Substitutions in a minibinder against a Bacteroidota esterase

Target, a Bacteroidota esterase or possibly one domain of it: MKTRVLLMLFAFFGQIFSSAAQIRVEKEVDYAQEKGKVSNQLNIYYPADTVVKKGVVIFIHGGSWSSGKKETYWWLGRNLARKGLVAVLLNYGLAPDQEYPQMAADCAAAVTWVSKNIVRYGGNPERLFLMGHSAGGHLAELINADPQYLKAAGYQGKIKGMILNDAFGLDMNEYLSKADHDDNYYNFLRTFTENPEIWTKASPLNYVQQIKNPHLIFYGEKTYPAIQIQSERIQKQLTAEQVPSSIYVIKGKKHVGMISQMIFGSNQLYQKILDFVAKN

Starting binder, 91 residues: MSEKEFKDVLEKYGISDSLDDEQKSVVRTVYRMYQVAKKHGLDKKYVDQFESFLRNFDSDNFDDFMDDLGDFLDEIFEKDFAIYEEALEEE

Computed backbone of the complex, before any changes:
């Protein structure tokens, strides 16, 4: 009555004066019929207040379609939730076990699951935003632009907006047609095959006329040239289709730094995402 | 870092070997931030604080631990971002 009682009262006052939201985490959520399949699981980070419904950011990780996992991005999920959003981090099947159509189908199944289930986590299913970094940016934009994947998954909503962070693969036909045939090239063929017709089908830039939703686009000043060129190209094509978009070139950032900078909750990208979600 | 290096970090700081995948990722990230802060001679408070999070890692009270870690990460100023970028490029 006793130092612990005083500390509890002090912590209570600290929480009252803090605007930081208490967050909760639901882990290992199966979004497909097969239960316990790690490649078909997602984690949900959400503010403890689930009564006021919030914008939802669904994040698709990178890793050249052959690596990566949702657990690496705990800081992104927690930071988005601490800022009042519902954050969903998903896994998808990886090369060489899977090729891009199944990866896209996995992501579409996850979006569909979120649309049906996110209300109990305080998410508004009419305000779903899809975010991706690198290869995850490719998959995010592919399922947004090519209607077959969300349609096959039974999704009946509309993705409210796209958040592309240093997306790689917006035009895989252009990239692979010009690439040196090194180890990276052959690794990408495990995802896209050796058939250029498939490279074209896999490229979101070939479906821009289907895109109706706003875009927030980030890329690093010092990232790979293909990412710089194709990020600018998709923004120009969206503008020609009268689809709203904003593009930001982040000074000094390379490919990995474009996502890793977001470990810090004070990072400038968070306010741009919050403003984008609030506006839409 | 390799699985061997990761096990060595767990032993060094007395951290349980029964962590879930998120907890493992947190330890890996904090240790790399500690290494980068030391390597580049960042302010001693950052070096000491990252090591303190490793020494006081608490899987049983993980939500409270993560609140404290989150508060600390929110205090790191943007001018240090480029140095911390190196910490995460190897994952």
């Amino acid at each position: 009555m006793k130092t612990r009682v005083l500390l509890m009262l002090f912590a209570f006052f600290g929480q009252i004066f803090s605007s930081a939201a208490q967050i909760r985490v639901e882990k290992e959520v199966d979004y497909a019929q097969e239960k316990g399949k790690v490649s078909n699981q997602l984690n949900i980070y959400y503010p403890a207040d689930t009564v006021v419904k919030k914008g939802v950011v669904i994040f698709i990780h990178g890793g050249s379609w052959s690596s990566g996992k949702k657990e690496t991005y705990w800081w992104l999920g927690r930071n988005l939730a601490r800022k009042g959003l519902v954050a969903v981090l998903l896994n998808y099947g990886l090369a060489p076990d899977q090729e891009y159509p199944q990866m896209a189908a996995d992501c579409a199944a996850a979006v569909t699951w979120v649309s049906k289930n996110i209300v109990r986590y305080g998410g508004n299913p009419e305000r779903l935003f899809l975010m991706g970094h690198s290869a995850g940016g490719h998959l995010a934009e592919l399922i947004n632009a090519d209607p077959q994947y969300l349609k096959a998954a039974g999704y009946q909503g509309k993705i409210k907006g796209m958040i592309l962070n240093d997306a790689f693969g917006l035009d895989m036909n252009e990239y692979l047609s010009k690439a040196d045939h090194d180890d990276n090239y052959y690794n990408f063929l495990r995802t896209f095959t050796e058939n250029p017709e498939i490279w074209t089908k896999a490229s979101p830039l070939n479906y821009v006329q289907q895109i109706k939703n706003p875009h927030l686009i980030f890329y690093g000043e010092k990232t790979y040239p293909a990412i710089q060129i194709q990020s600018e190209r998709i923004q120009k094509q969206l503008t020609a289709e009268q689809v709203p978009s904003s593009i930001y070139v982040i000074k000094g950032k390379k490919h990995v730094g474009m996502i890793s900078q977001m470990i810090f909750g004070s990072n400038q990208l968070y306010q741009k995402i919050l403003d984008f979600v609030a506006k839409n | 870092m390799s699985e061997k290096e990761f096990k060595d970090v767990l032993e060094k700081y007395g951290i349980s070997d029964s962590l879930d995948d998120e907890q493992k990722s947190v330890v890996r990230t904090v240790y790399r931030m500690y290494q980068v802060a030391k390597k580049h001679g960042l302010d001693k408070k950052y070096v000491d604080q990252f090591e303190s999070f490793l020494r006081n890692f608490d899987s049983d009270n993980f939500d409270d631990f993560m609140d404290d870690l989150g508060d600390f990460l929110d205090e790191i100023f943007e001018k240090d971002f480029a140095i911390y970028e190196e910490a995460l490029e190897e994952e």

The site combines the target's hydrophobic W74, I263 and F264 with charged residues, including K27, E71, R78 and R82. The binder meets it mainly through helices 2, 4 and 5. All structures and effects here are computed, not measured, with each effect drawn from comparing predicted interfaces. Each design is built on and compared with the incumbent, the best design so far.

Design 1. What happens to binding when the binder carries L69S and E89T? Prediction: Binding probably deteriorates sharply. The binder's L69 rests on target W74, whereas the small, polar serine finds no steady partner. Binder position 89 leaves target V256 for E71 and a hydrogen bond to T72, in a different pose. Neither substitution is isolated, and the starting binder stays the incumbent.

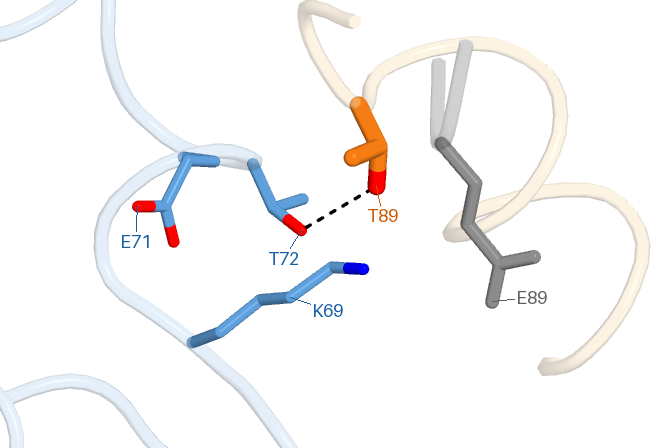
E89T near target K69, E71 and T72, with the old binder laid onto the new pose; old side chains are gray, new ones orange and target residues blue. Only one of the repeated predictions is pictured each time, with dashes for its possible hydrogen bonds; the text counts only contacts that most of the models share.

Design 2. Could E78P boost the binder's affinity for the target? Prediction: No, it likely reduces binding greatly. The binder's E78 has no steady target contact, yet the variant cannot be docked with confidence. Proline lacks a backbone NH and may disturb helix 5. It is dropped.

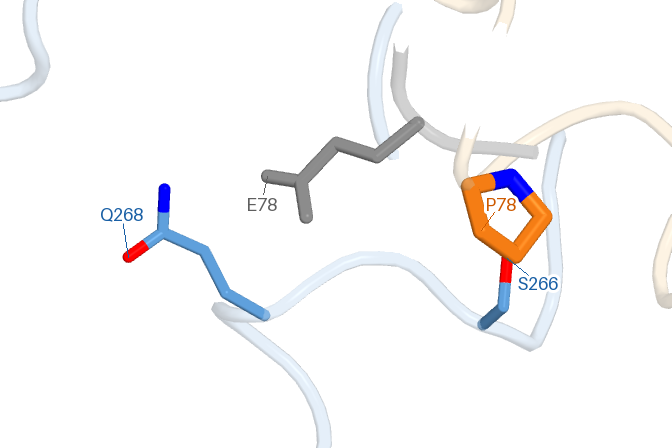
E78P near target S266 and Q268, with the variant laid onto the earlier pose.

Design 3. How does F77K alter the way the binder recognises the target? Prediction: Recognition improves. Neither residue at this binder loop position touches the target steadily, so contacts do not explain the gain. This design becomes the incumbent.

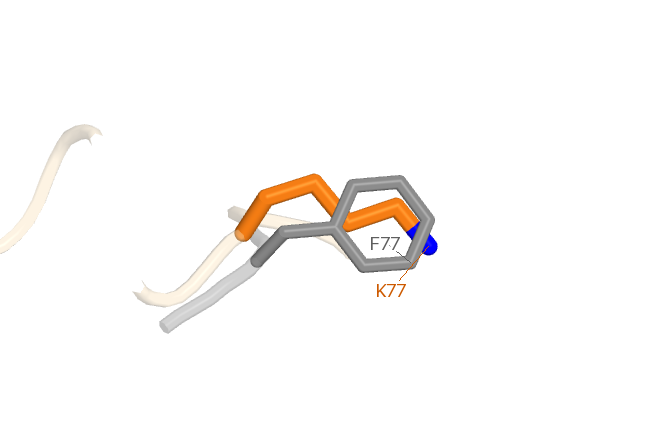
F77K, with no target residue close enough to draw.

Design 4. Does the G70L variant bind more tightly than the incumbent? Prediction: Yes, it binds more tightly. Glycine in binder helix 4 only grazes target R82. Leucine lies against both R78 and R82, and binder D67 gains a salt bridge to R82. Arginine has a hydrocarbon stem beneath its charged tip, which plausibly suits leucine. G70L is carried forward.

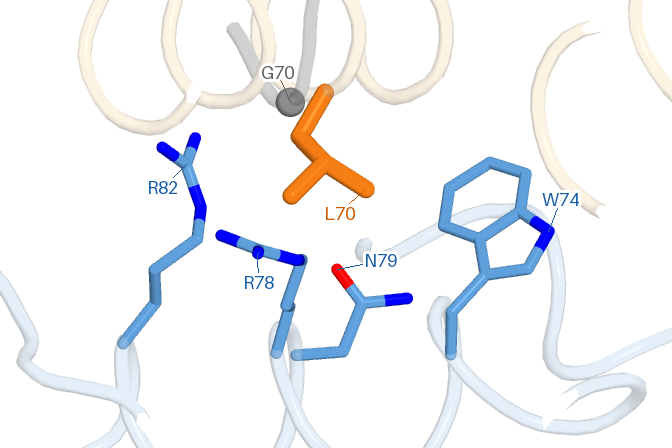
G70L beside target W74, R78, N79 and R82.

Design 5. Does binding get worse or better with L73F and L88N? Prediction: Much worse, most likely. Binder position 73, in helix 4, extends its reach from target F264 to W74 and I263 as well. In helix 5, the binder's L88 touches target S260 and I263, but the polar asparagine holds neither. The pose shifts, and either substitution could be responsible. Both are dropped.

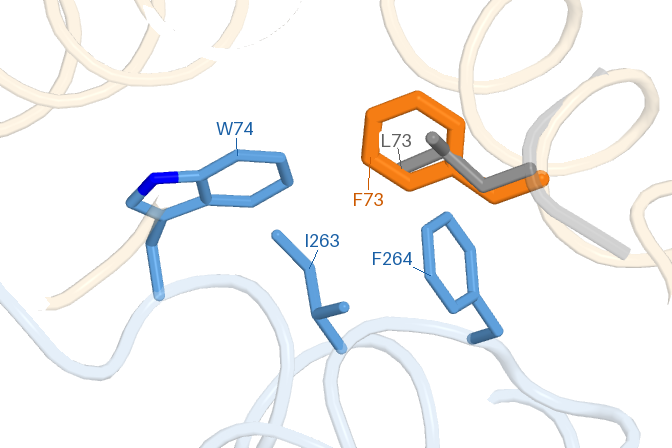
L73F beside target W74, I263 and F264.

Design 6. What happens to binding when the binder carries D21E and Y84A? Prediction: Binding probably improves. In binder helix 2, D21 sits near the like charges of target E28 and E71; the longer glutamate still touches E71 without that close approach of charges. In helix 5, tyrosine touches only target F264, while alanine nestles against S260, I263 and F264. Binder M33, L73 and F81 gain contacts with target I263, W74 and Q261, respectively. Less repulsion and a closer fit may both contribute, and the pair joins the incumbent.

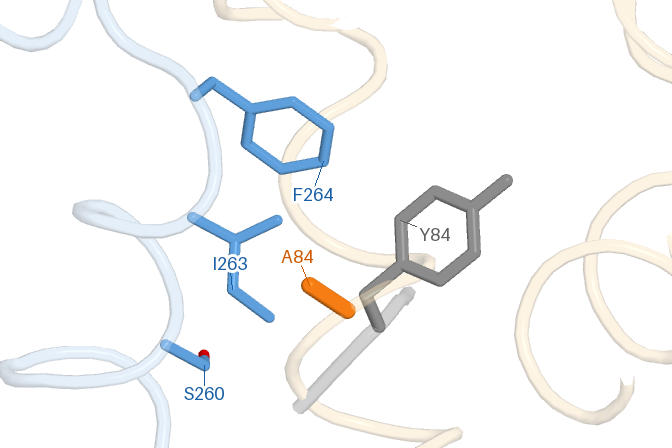
Y84A beside target S260, I263 and F264.

Design 7. Could E22K boost affinity for the target? Prediction: No, it likely reduces binding greatly. The binder's E22, in helix 2, forms salt bridges with target K27 and R78, hydrogen-bonds to Y45 and touches W74. Lysine yields no reliable docking, presumably because it brings a positive charge between two others. E22 stays.

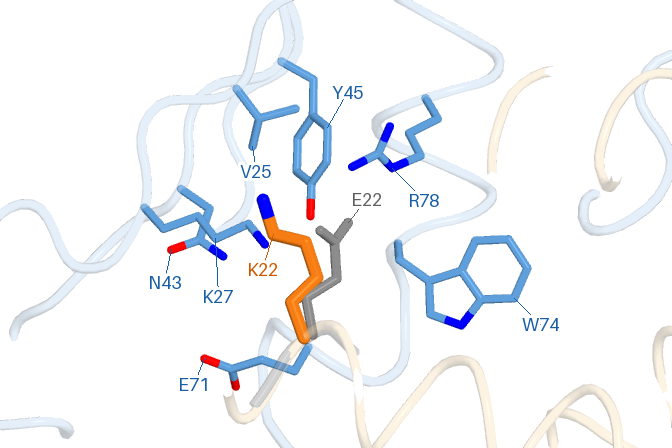
E22K near target K27, Y45, W74 and R78, with the variant laid onto the earlier pose.

Design 8. How does D80L alter recognition of the target? Prediction: Recognition worsens greatly. Neither residue at this position in binder helix 5 contacts the target steadily, so the effect seems indirect. Some contacts appear, but binder L73 loses target W74, binder I76 loses target F264, and binder D74 loses its salt bridge to target R82. D80 stays.

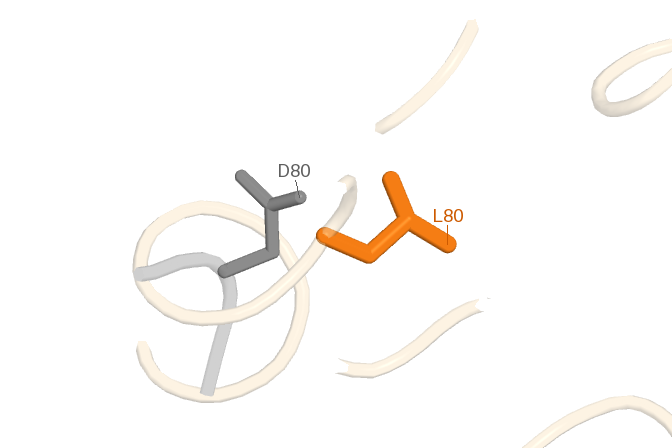
D80L, with no target residue close enough to draw.

Design 9. Does the variant with L73M and D80L bind more tightly than the incumbent? Prediction: No; binding is far weaker. The binder's L73 spans target W74, I263 and F264, while methionine keeps only the last two. Binder position 80 still has no steady partner. Since D80L fares badly alone, methionine's own effect is uncertain, but it does not rescue the design. Both are dropped.

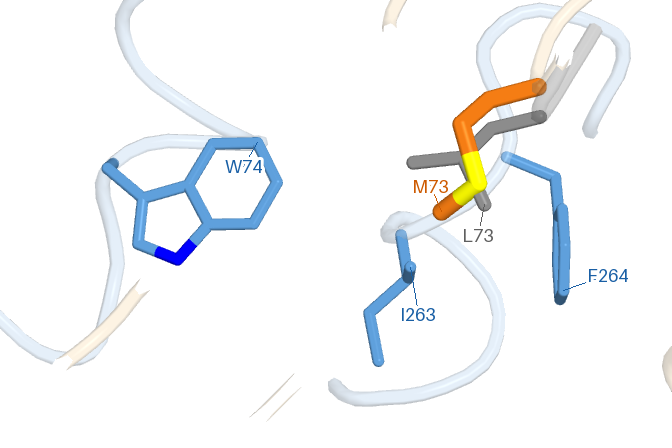
L73M beside target W74, I263 and F264.

Design 10. Does binding get worse or better with I76L? Prediction: Worse, most likely. Both isomers touch target F264 from the binder loop after helix 4, but with leucine, binder I83 loses its own contact with that ring. Isoleucine's branching may organise this cluster better, and it stays.

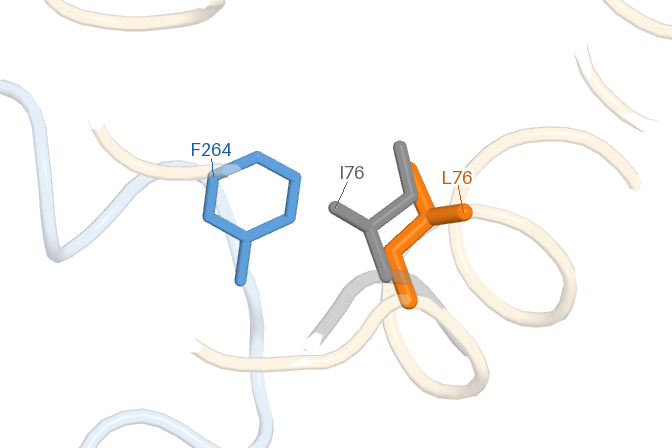
I76L beside target F264.

Design 11. What happens to binding when the binder carries D74I? Prediction: Binding probably deteriorates. The binder's D74, in helix 4, makes a salt bridge with target R82 and a hydrogen bond to the G265 backbone. Isoleucine still touches G265, and its backbone bonds to target S266, but both of aspartate's polar links go. Their loss is a likely cause, and D74 stays.

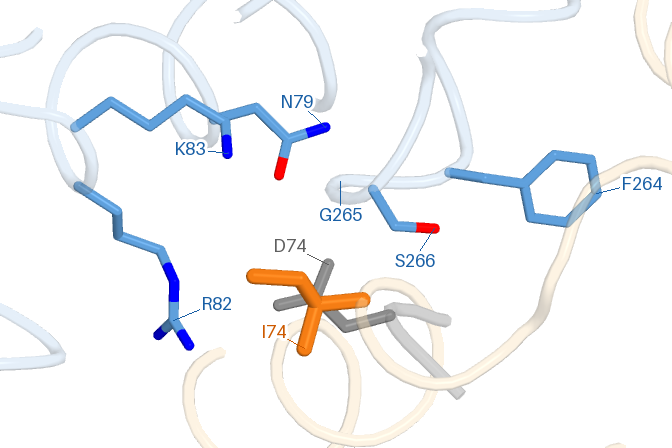
D74I near target R82, F264, G265 and S266.

Design 12. Could L70A boost affinity for the target? Prediction: No, it likely reduces binding. Alanine keeps leucine's contact with target R82 but loses R78, and binder D67's salt bridge to R82 disappears. A methyl group seems too short to span both arginines. L70 stays.

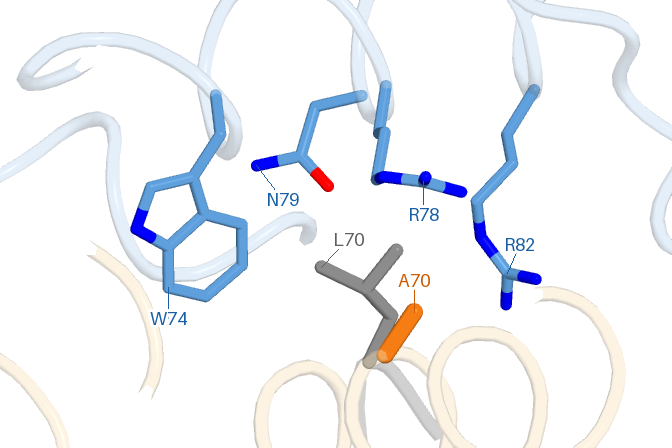
L70A beside target R78 and R82.

Design 13. How do E21Q and L70V alter recognition of the target? Prediction: Recognition worsens greatly. Glutamine still touches target E71, and valine still reaches R78 and R82. Elsewhere, binder F81 loses target Q261 and N267, and binder A84 loses target I263. The local contacts do not reveal which substitution matters, and both are dropped.

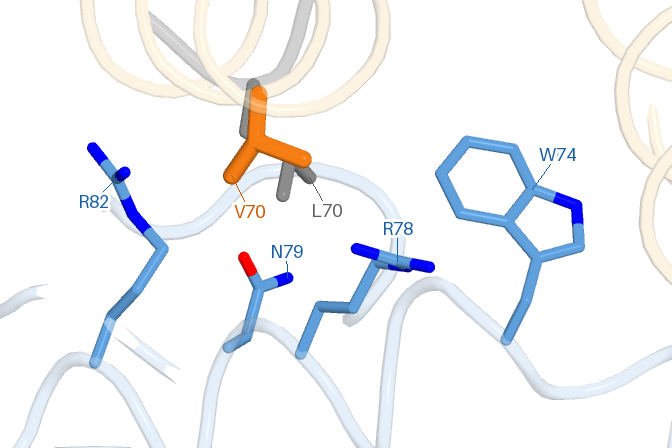
L70V beside target R78 and R82.

Design 14. Does the variant with M33I and E85I bind more tightly than the incumbent? Prediction: No; binding is far weaker. The binder's M33, in helix 2, reaches target I263, whereas I33 has no steady contact. Binder E85, in helix 5, lies against target V256 and G257 and hydrogen-bonds to the G257 backbone. I85 instead meets target W74 and I263 in a different pose. The effects cannot be separated, and neither substitution is kept.

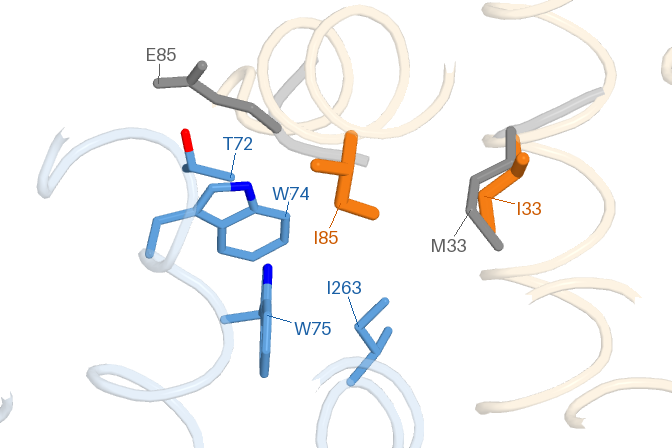
E85I and M33I near target T72, W74, W75 and I263, with the old binder laid onto the new pose.

Design 15. Does binding get worse or better with L70W? Prediction: Much worse, most likely. Like leucine, tryptophan touches target R78 and R82. However, binder S25 no longer rests against target E71, binder F81 loses target Q261, and binder D74 loses its hydrogen bond to target G265. The bulky ring may unsettle the wider fit, and it is dropped.

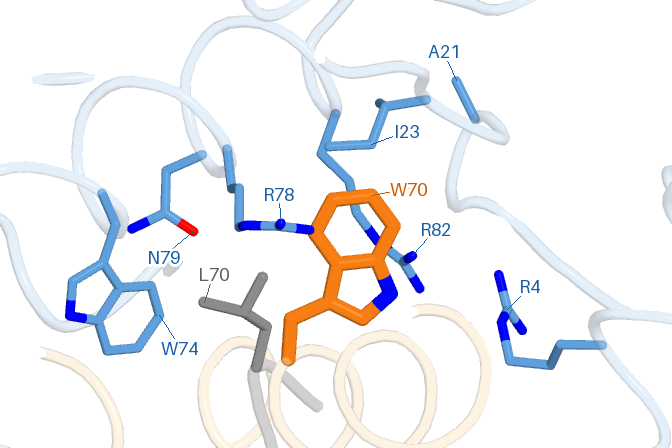
L70W beside target W74, R78, N79 and R82.

Design 16. What happens to binding when the binder carries L70G? Prediction: Binding probably deteriorates. Restoring glycine gives up target R78 and leaves only a glancing contact with R82. Binder D67 loses its salt bridge to R82, mirroring design 4. Leucine stays.

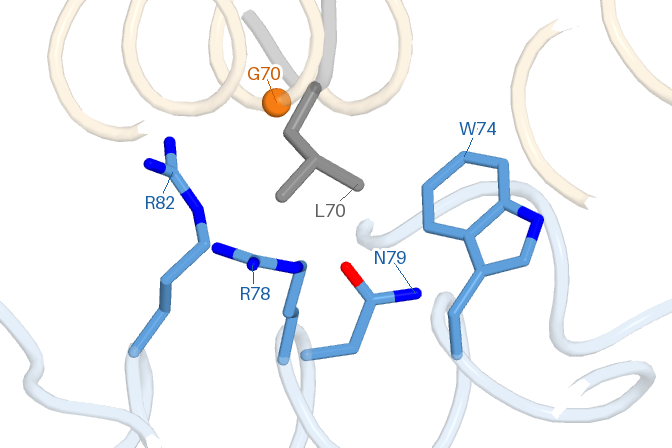
L70G beside target R78 and R82.

Design 17. Could V26R boost affinity for the target? Prediction: No, it likely reduces binding greatly. Both side chains touch target W74 from binder helix 2, but the pose shifts with arginine. Although binder D67 gains a salt bridge to target R78, binder E22 loses its own, and binder M66 loses target W74 and R78. The long, charged side chain probably fits this hydrophobic spot poorly. V26 stays.

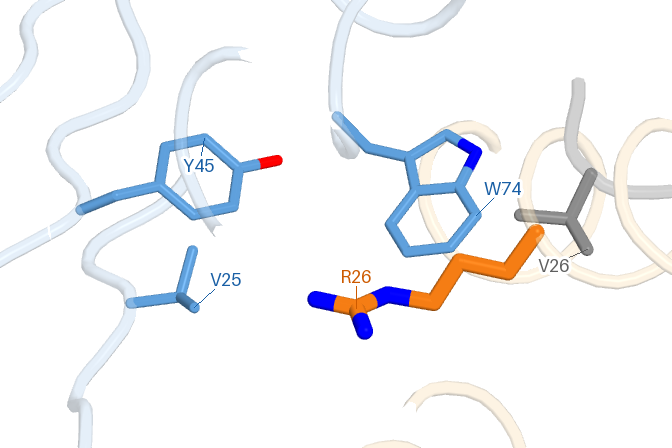
V26R near target V25, Y45 and W74.

The best overall is design 6, which carries D21E, G70L, F77K and Y84A. Its interface is modelled with confidence, and it is predicted to bind far better than the starting binder.

Final sequence: MSEKEFKDVLEKYGISDSLDEEQKSVVRTVYRMYQVAKKHGLDKKYVDQFESFLRNFDSDNFDDFMDDLLDFLDEIKEKDFAIAEEALEEE

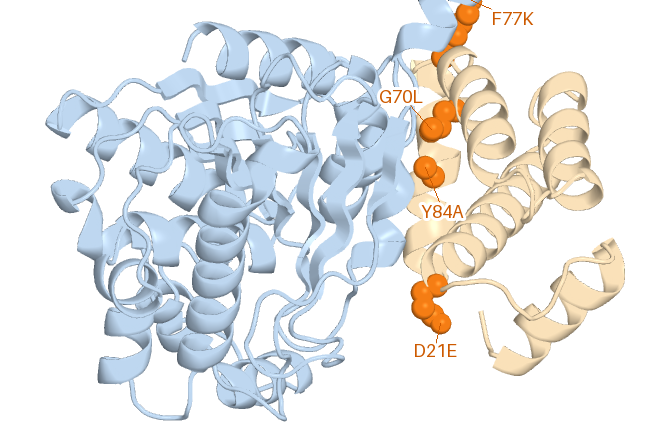
The final complex, with the target pale blue, the binder pale orange and side chains that differ from the start as orange spheres.

Against this target, the predictions favor a close-fitting hydrophobic core bordered by acids. Binder V26, T29, M66, L69 and L73 cover target W74, while binder M33, L73, I76, F81, I83, A84 and L88 surround target I263 and F264. Binder position 22 suits an acid facing target K27 and R78, and position 74 an acid facing target R82. At binder position 70, medium-sized leucine across the two arginines does better than glycine, alanine or tryptophan. The predictions also favor binder K77 and, as a pair, E21 and A84.

They disfavor lysine at binder position 22, arginine at 26, isoleucine at 74 and even the conservative I76L. Support for keeping binder M33, L69, L73, E85, L88 and E89 is less direct, since each changes only alongside another residue. Positions without steady target contacts need care too, as the predictions argue strongly against proline at binder position 78 and leucine at 80.